Interviewer: The target is maltodextrin glucosidase from Vibrionaceae: MGTNAQFADMVADLHQRDMKIMLDAVYNHTSVDHPWFDRYGRQTEHKGAFNHPDSPYRDFYQFTGDTNDYIGWKGIDSLPKLNFSNPEVQDYIYAGDDAVIKSWLRPPYNIDGWRFDVIHMLGEGKGAKNNAHYVKAFRESAKSVNPDCFILGEHFF

The starting nanobody, numbered sequentially along its chain, is: QVQLQESGGGLVQAGSSLRLACAATGSVSMILFMGWYRQAPGKQRGMVAIIFRLGTTSYADSVKGRFTISRDNAKNTVYLQMNSLKPEDTATYYCHAESIELSGGPLEVTHYWGQGTQVTVSS

Computed backbone of the complex, before any changes:
Amino acid sequence: MGTNAQFADMVADLHQRDMKIMLDAVYNHTSVDHPWFDRYGRQTEHKGAFNHPDSPYRDFYQFTGDTNDYIGWKGIDSLPKLNFSNPEVQDYIYAGDDAVIKSWLRPPYNIDGWRFDVIHMLGEGKGAKNNAHYVKAFRESAKSVNPDCFILGEHFF
Amino acid sequence: QVQLQESGGGLVQAGSSLRLACAATGSVSMILFMGWYRQAPGKQRGMVAIIFRLGTTSYADSVKGRFTISRDNAKNTVYLQMNSLKPEDTATYYCHAESIELSGGPLEVTHYWGQGTQVTVSS
Repeated sequence: MGTNAQFADMVADLHQRDMKIMLDAVYNHTSVDHPWFDRYGRQTEHKGAFNHPDSPYRDFYQFTGDTNDYIGWKGIDSLPKLNFSNPEVQDYIYAGDDAVIKSWLRPPYNIDGWRFDVIHMLGEGKGAKNNAHYVKAFRESAKSVNPDCFILGEHFF
Repeated sequence: QVQLQESGGGLVQAGSSLRLACAATGSVSMILFMGWYRQAPGKQRGMVAIIFRLGTTSYADSVKGRFTISRDNAKNTVYLQMNSLKPEDTATYYCHAESIELSGGPLEVTHYWGQGTQVTVSS
């Protein structure tokens, strides 16, 4: 299993060979097995969002009422959508100084760009309410670190 | 990598206060949130308090109103102020951090643990 330090060394080696690297940015959803969601109750250390309405991760997802109904990407139950209206999610993914989108673009990692996958459904609810705002925010976040970074995105019209 | 160093444990009388500190070093920019867990002998390790990067907190029901988590972003340090301590609070307290781990994908996370600090509350 590689470490972040090993990844940084690999990117530096690629750059020595005049090669570029892009990472896939799949930020619209997580799997049901992700420790935040923990659909099947495998976490012993924290309360996952699915089984515990009082979980600290409950508002990272879009649950309907006080039930276990939640919004999945394209209605797919195995792919629960993240709640981009939550400021902690915004801060973590794109808005904060150390947001995921920014951090991998900086030393020591220095990736050359992002392939923004499945971004057409970032918005609230089942649809893409405010989606253009979030797509723009993702792009602006990456460009704030490296104006020349490669950004490749899929848009669903 | 992230290293976590706890301090502030000890032996106190019931009703007393203690303040735990946990300093994070290493790849601290990758930390998503920090918190405190505790484990008494023969018990499972359980969450005590978590603080997210914007300061949103969560507490176990058993400590609400008595314990307060806070952080100093400049020092990458979280604190647990423990007031009105009870014998039931006796445990090893572990600092915890959740961090991004690239080897599992962009949203994969890794948990880091400190060595633990003993809190003993005598009746």

Designer: Every structure and outcome here is a computed prediction, not a laboratory measurement.

Interviewer: What happens with binder mutations R to N at position 53 and H to K at position 111?

Designer: They are predicted to be tolerated, without gain, so the start remains the running best. In CDR2, N53 trades a salt bridge to target D91 for a hydrogen bond and loses target D98. In CDR3, K111 adds hydrogen bonds to target Q43 and H46.

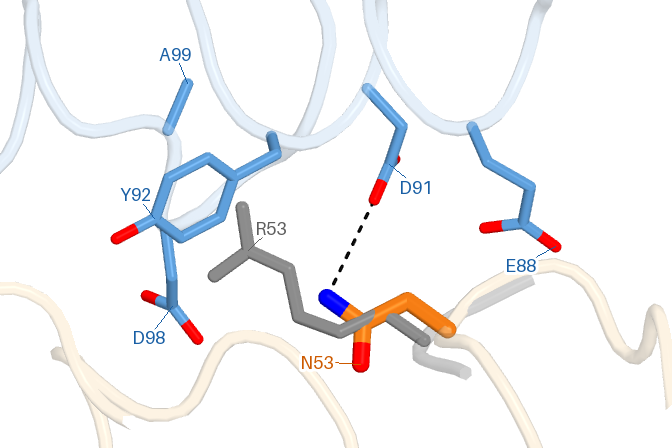
R to N at position 53 (old side chain gray, new orange), near target E88, D91 and D98 (blue). Each close-up shows one of several predicted models, with close polar atoms joined by dashes; the text follows the consensus of the predictions, so the two can differ.

Interviewer: And R to S at position 53?

Designer: That is expected to hurt badly, and no reliable pose emerges. Serine may be too short to reach target D91, which arginine and asparagine both engage.

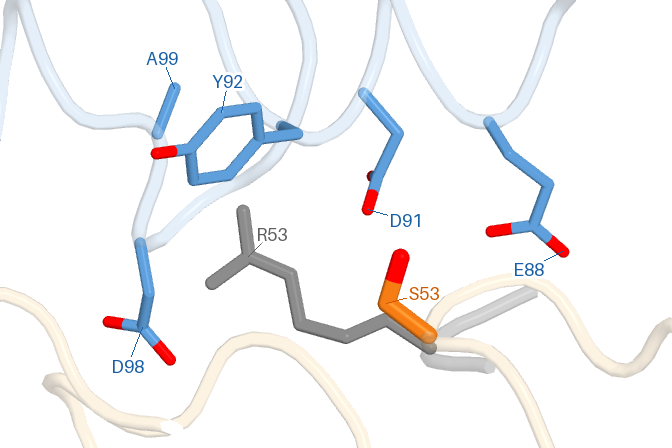
R to S at position 53, overlaid on the earlier pose, near target D91 and D98.

Interviewer: What about L to I at position 107?

Designer: It is predicted to be neutral and is not kept. This CDR3 residue still touches target Y27 and hydrogen-bonds through its backbone to H34, while exchanging target T30 and Y92 for W36.

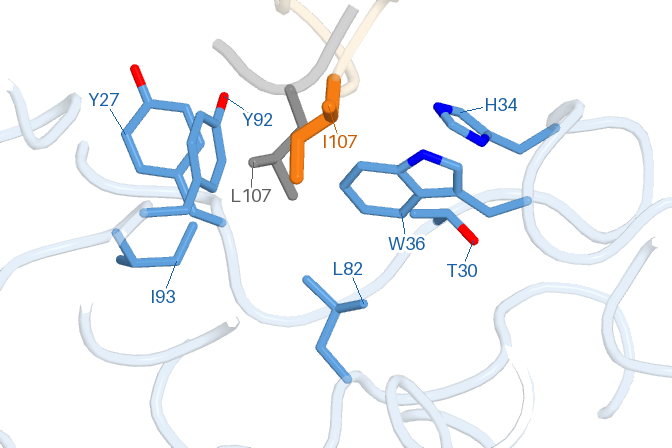
L to I at position 107, near target Y27, H34, W36 and Y92.

Interviewer: G to L at position 104?

Designer: This mutant is predicted to bind much more tightly and becomes the running best. Glycine has no steady contact, whereas leucine rests against target F7, L23 and W104, and the pose shifts. CDR3 plausibly benefits from covering that hydrophobic patch.

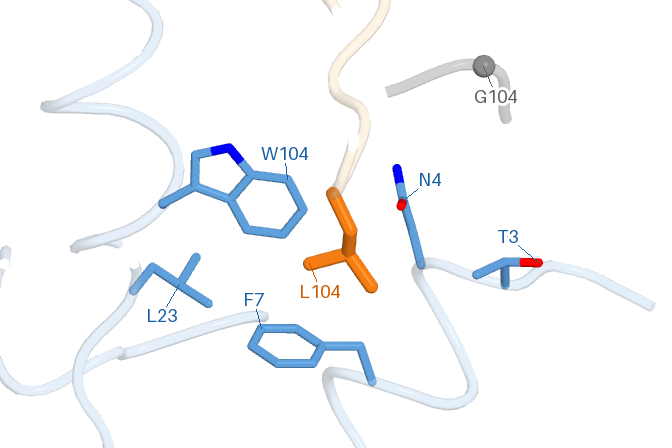
G to L at position 104, with the old binder overlaid on the new pose, near target F7, L23 and W104.

Interviewer: Take L to I at position 54, L to S at position 104 and V to M at position 109.

Designer: Together they are predicted to be very damaging, leaving no dependable pose. The original side chains cover target P87, E88 and D91, the F7 patch, and P35 and W36, respectively. Polar serine may suit that patch poorly, but its effect is not isolated.

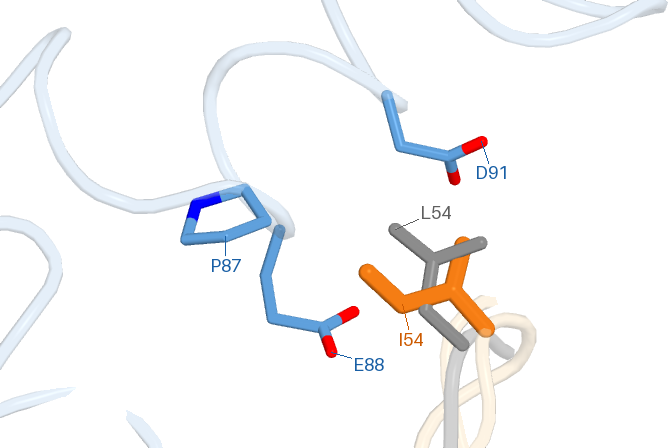
L to I at position 54, near target P87, E88 and D91.

Interviewer: How does F to W at position 52 fare?

Designer: It is expected to hurt. The larger CDR2 ring keeps target P56, F60 and E88 and adds Y57, but binder T56 loses a hydrogen bond and packing with target E88, perhaps through crowding.

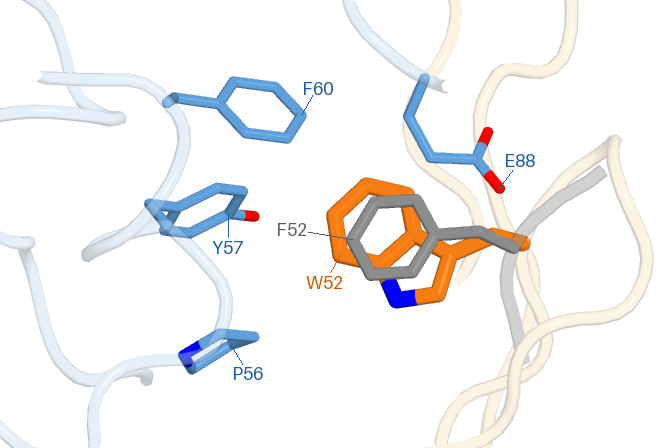
F to W at position 52, near target P56, Y57, F60 and E88.

Interviewer: And L to W at position 107?

Designer: The mutant is predicted to bind more weakly. Tryptophan reaches target W36 and I93 but gives up V100 and the backbone hydrogen bond to H34. Leucine and isoleucine both preserve that bond, so the bulk may displace the loop.

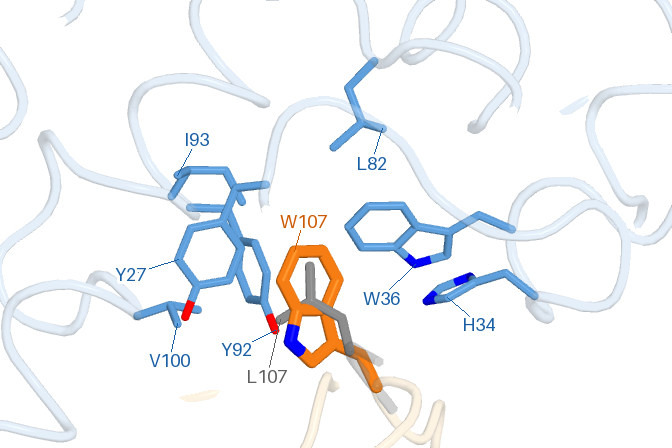
L to W at position 107, near target Y27, H34, W36 and I93.

Interviewer: G to D at position 55, with S to T at position 103?

Designer: The pair is predicted to be damaging. Before and after, position 55 only grazes target E88, and position 103 target N4 and W104. Binder Y37 and H96 lose target H46, but the local contacts offer no explanation.

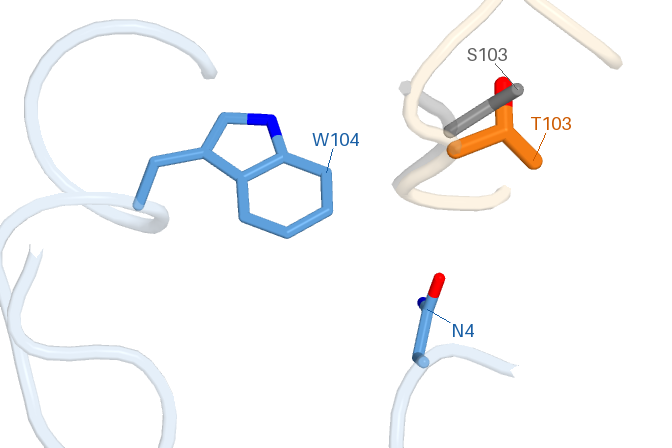
S to T at position 103, near target N4 and W104.

Interviewer: What about G to N at position 55, E to I at position 98 and H to Y at position 111?

Designer: These are expected to hurt greatly, with no trustworthy pose. Isoleucine cannot reproduce the hydrogen bonds from binder E98, in CDR3, to target W36 and Y57, though the other mutations may contribute.

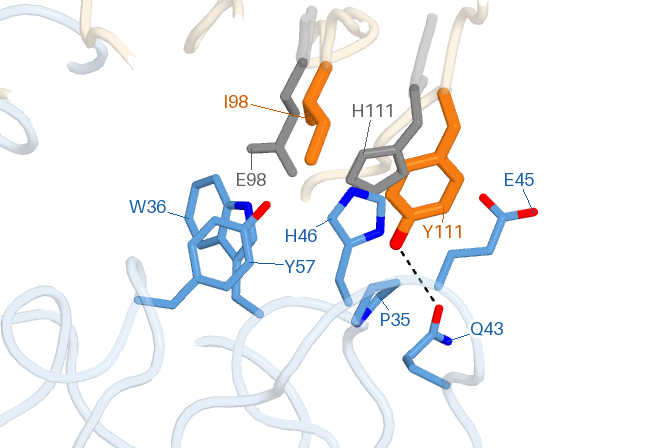
H to Y at position 111 and E to I at position 98, near target W36, H46 and Y57.

Interviewer: L to F at position 32, plus S to G at position 103?

Designer: Much weaker binding is predicted, and the pose is uncertain. In CDR1, L32 nestles among target W36, F60 and Y92, where phenylalanine may not fit. Alternatively, glycine may loosen CDR3.

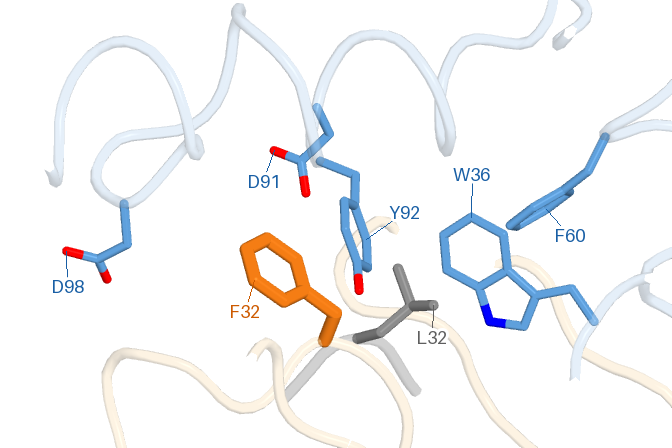
L to F at position 32, near target W36, F60 and Y92.

Interviewer: Consider F to M at position 33, F to W at position 52 and H to F at position 111.

Designer: This combination is predicted to be advantageous and becomes the running best. M33 largely releases target Y57 while W52 picks it up, and F111 adds target P35 to its H46 contact. Binder R53 gains a salt bridge to target D98. Since W52 alone is unfavorable, its companions probably accommodate or outweigh it.

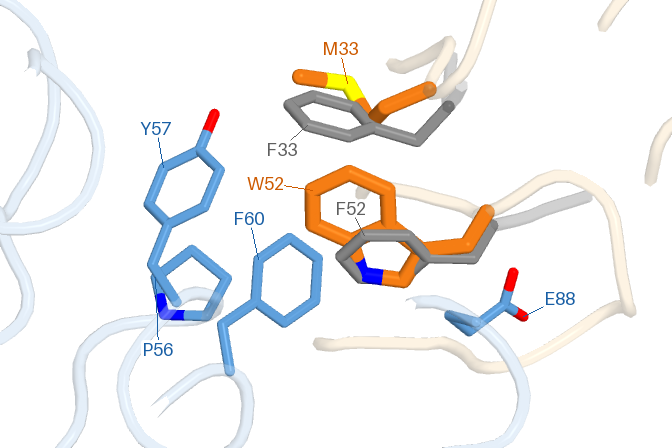
F to W at position 52 and F to M at position 33, near target P56, Y57 and F60.

Interviewer: W to F at position 52, E to V at position 98 and L to I at position 104?

Designer: They are predicted to be highly damaging. F52 keeps the same partners, and I104 still meets target F7 and W104. V98 loses the hydrogen bonds to target W36 and Y57, making it the likeliest cause.

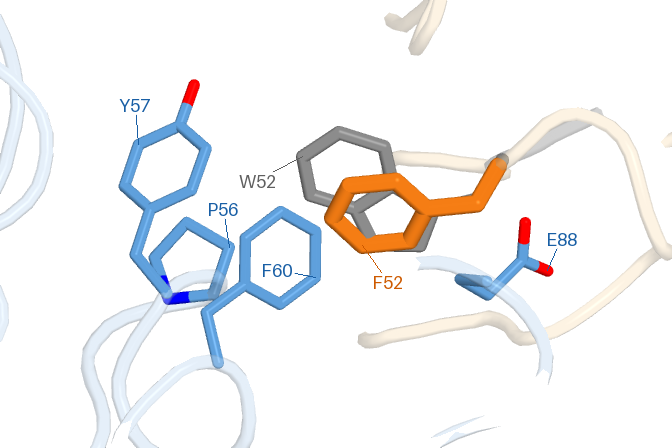
W to F at position 52, near target P56, Y57, F60 and E88.

Interviewer: How about L to S at position 32, L to G at position 102 and G to Y at position 105?

Designer: Expect these to hurt. Position 32 loses target Y92, position 102 loses its packing against target V100, S103, W104 and Y109, and Y105 finds no stable partner. Reduced hydrophobic burial is a plausible reason.

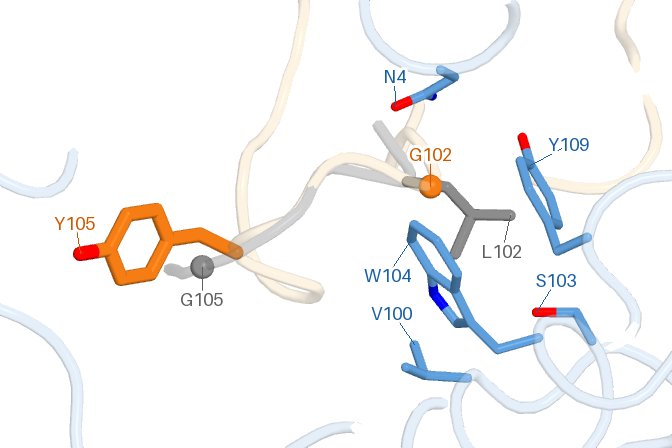
L to G at position 102 and G to Y at position 105, near target V100, W104 and Y109.

Interviewer: And W to F at position 52 alone?

Designer: It is predicted to be tolerated, and the running best keeps W52. Both rings touch target P56, Y57, F60 and E88. This suggests that the earlier damage alongside F52 involves position 98, position 104 or both.

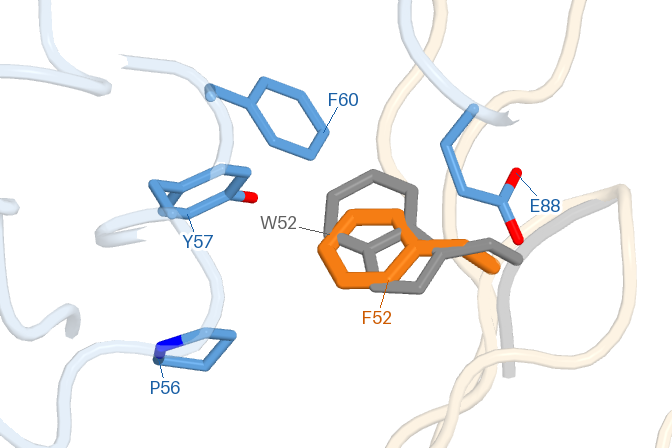
W to F at position 52, beside target P56, Y57, F60 and E88.

Interviewer: S to G at position 29, I to L at position 100 and L to A at position 104?

Designer: Little change is predicted, and none is kept. Positions 29 and 100 barely engage the target, and A104 only brushes target W104, while binder M30 gains target Y92. The contacts do not explain why losing leucine's packing costs so little here.

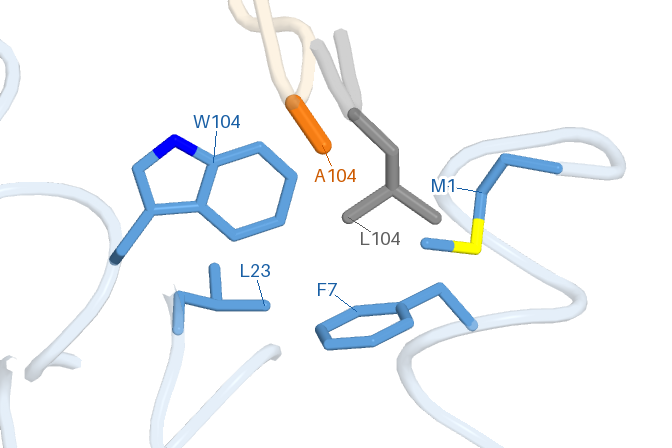
L to A at position 104, near target F7, L23 and W104.

Interviewer: What of S to F at position 29 with I to G at position 100?

Designer: The pair is expected to help and gives a new running best. In CDR1, F29 lies against target V100 and S103, whereas serine only skims target D98. G100 mostly vacates target Y92, which binder M30, E101 and L107 now contact. Either the added ring or the freed space could be responsible.

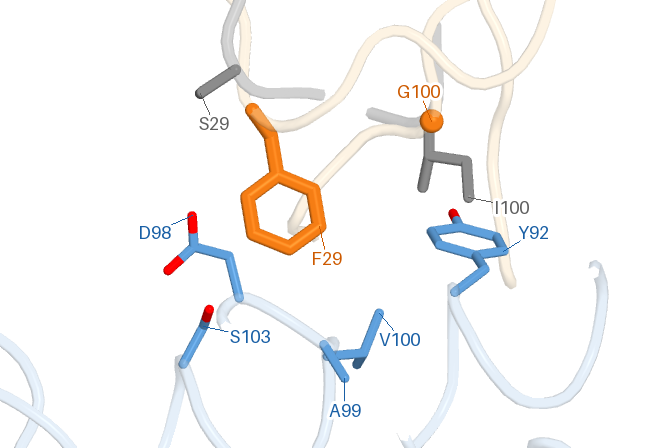
S to F at position 29 and I to G at position 100, with the old binder overlaid on the new pose, near target Y92, V100 and S103.

Interviewer: L to K at position 104 and F to A at position 111?

Designer: This mutant is predicted to bind far more weakly. K104 leaves the target's F7 patch, A111 exchanges target P35 and H46 for E45, and binder hydrogen bonds to target E88 and W36 are lost. A charge probably suits that oily patch poorly, though either mutation could matter.

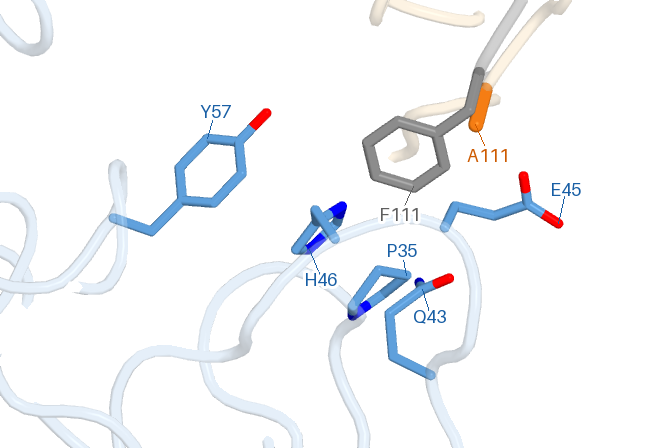
F to A at position 111, near target P35, E45 and H46.

Interviewer: Which design is best overall?

Designer: The one carrying F29, M33, W52, G100, L104 and F111, predicted to bind much more tightly than the start: QVQLQESGGGLVQAGSSLRLACAATGSVFMILMMGWYRQAPGKQRGMVAIIWRLGTTSYADSVKGRFTISRDNAKNTVYLQMNSLKPEDTATYYCHAESGELSLGPLEVTFYWGQGTQVTVSS

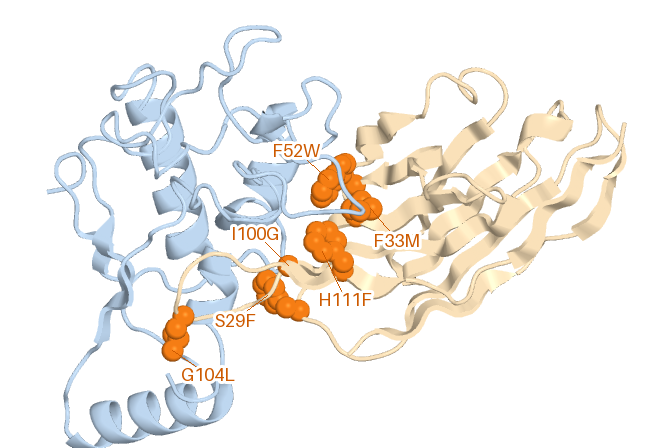
The final complex, with the target pale blue, the binder pale orange and side chains differing from the start as orange spheres.

Interviewer: What does this target want from a binder?

Designer: The predictions favor hydrophobic CDR3 side chains: leucine at 102 and 104 around target W104, and leucine or isoleucine at 107 against target Y27. Alanine at 104 is tolerated in one combination. They also favor L32 against target Y92, an aromatic ring at 52 beside target Y57 and F60, and, within combinations, phenylalanine at 29 and 111.

The favored polar anchors are binder E98 bonding to target W36 and Y57, residue 53 reaching target D91, and the CDR2 backbone holding target E88. The predictions argue against serine at 53, glycine at 104 and tryptophan at 107. Less certainly, because the mutations come in groups, they discourage polar or charged residues at 104, hydrophobic ones at 98, and replacing L32.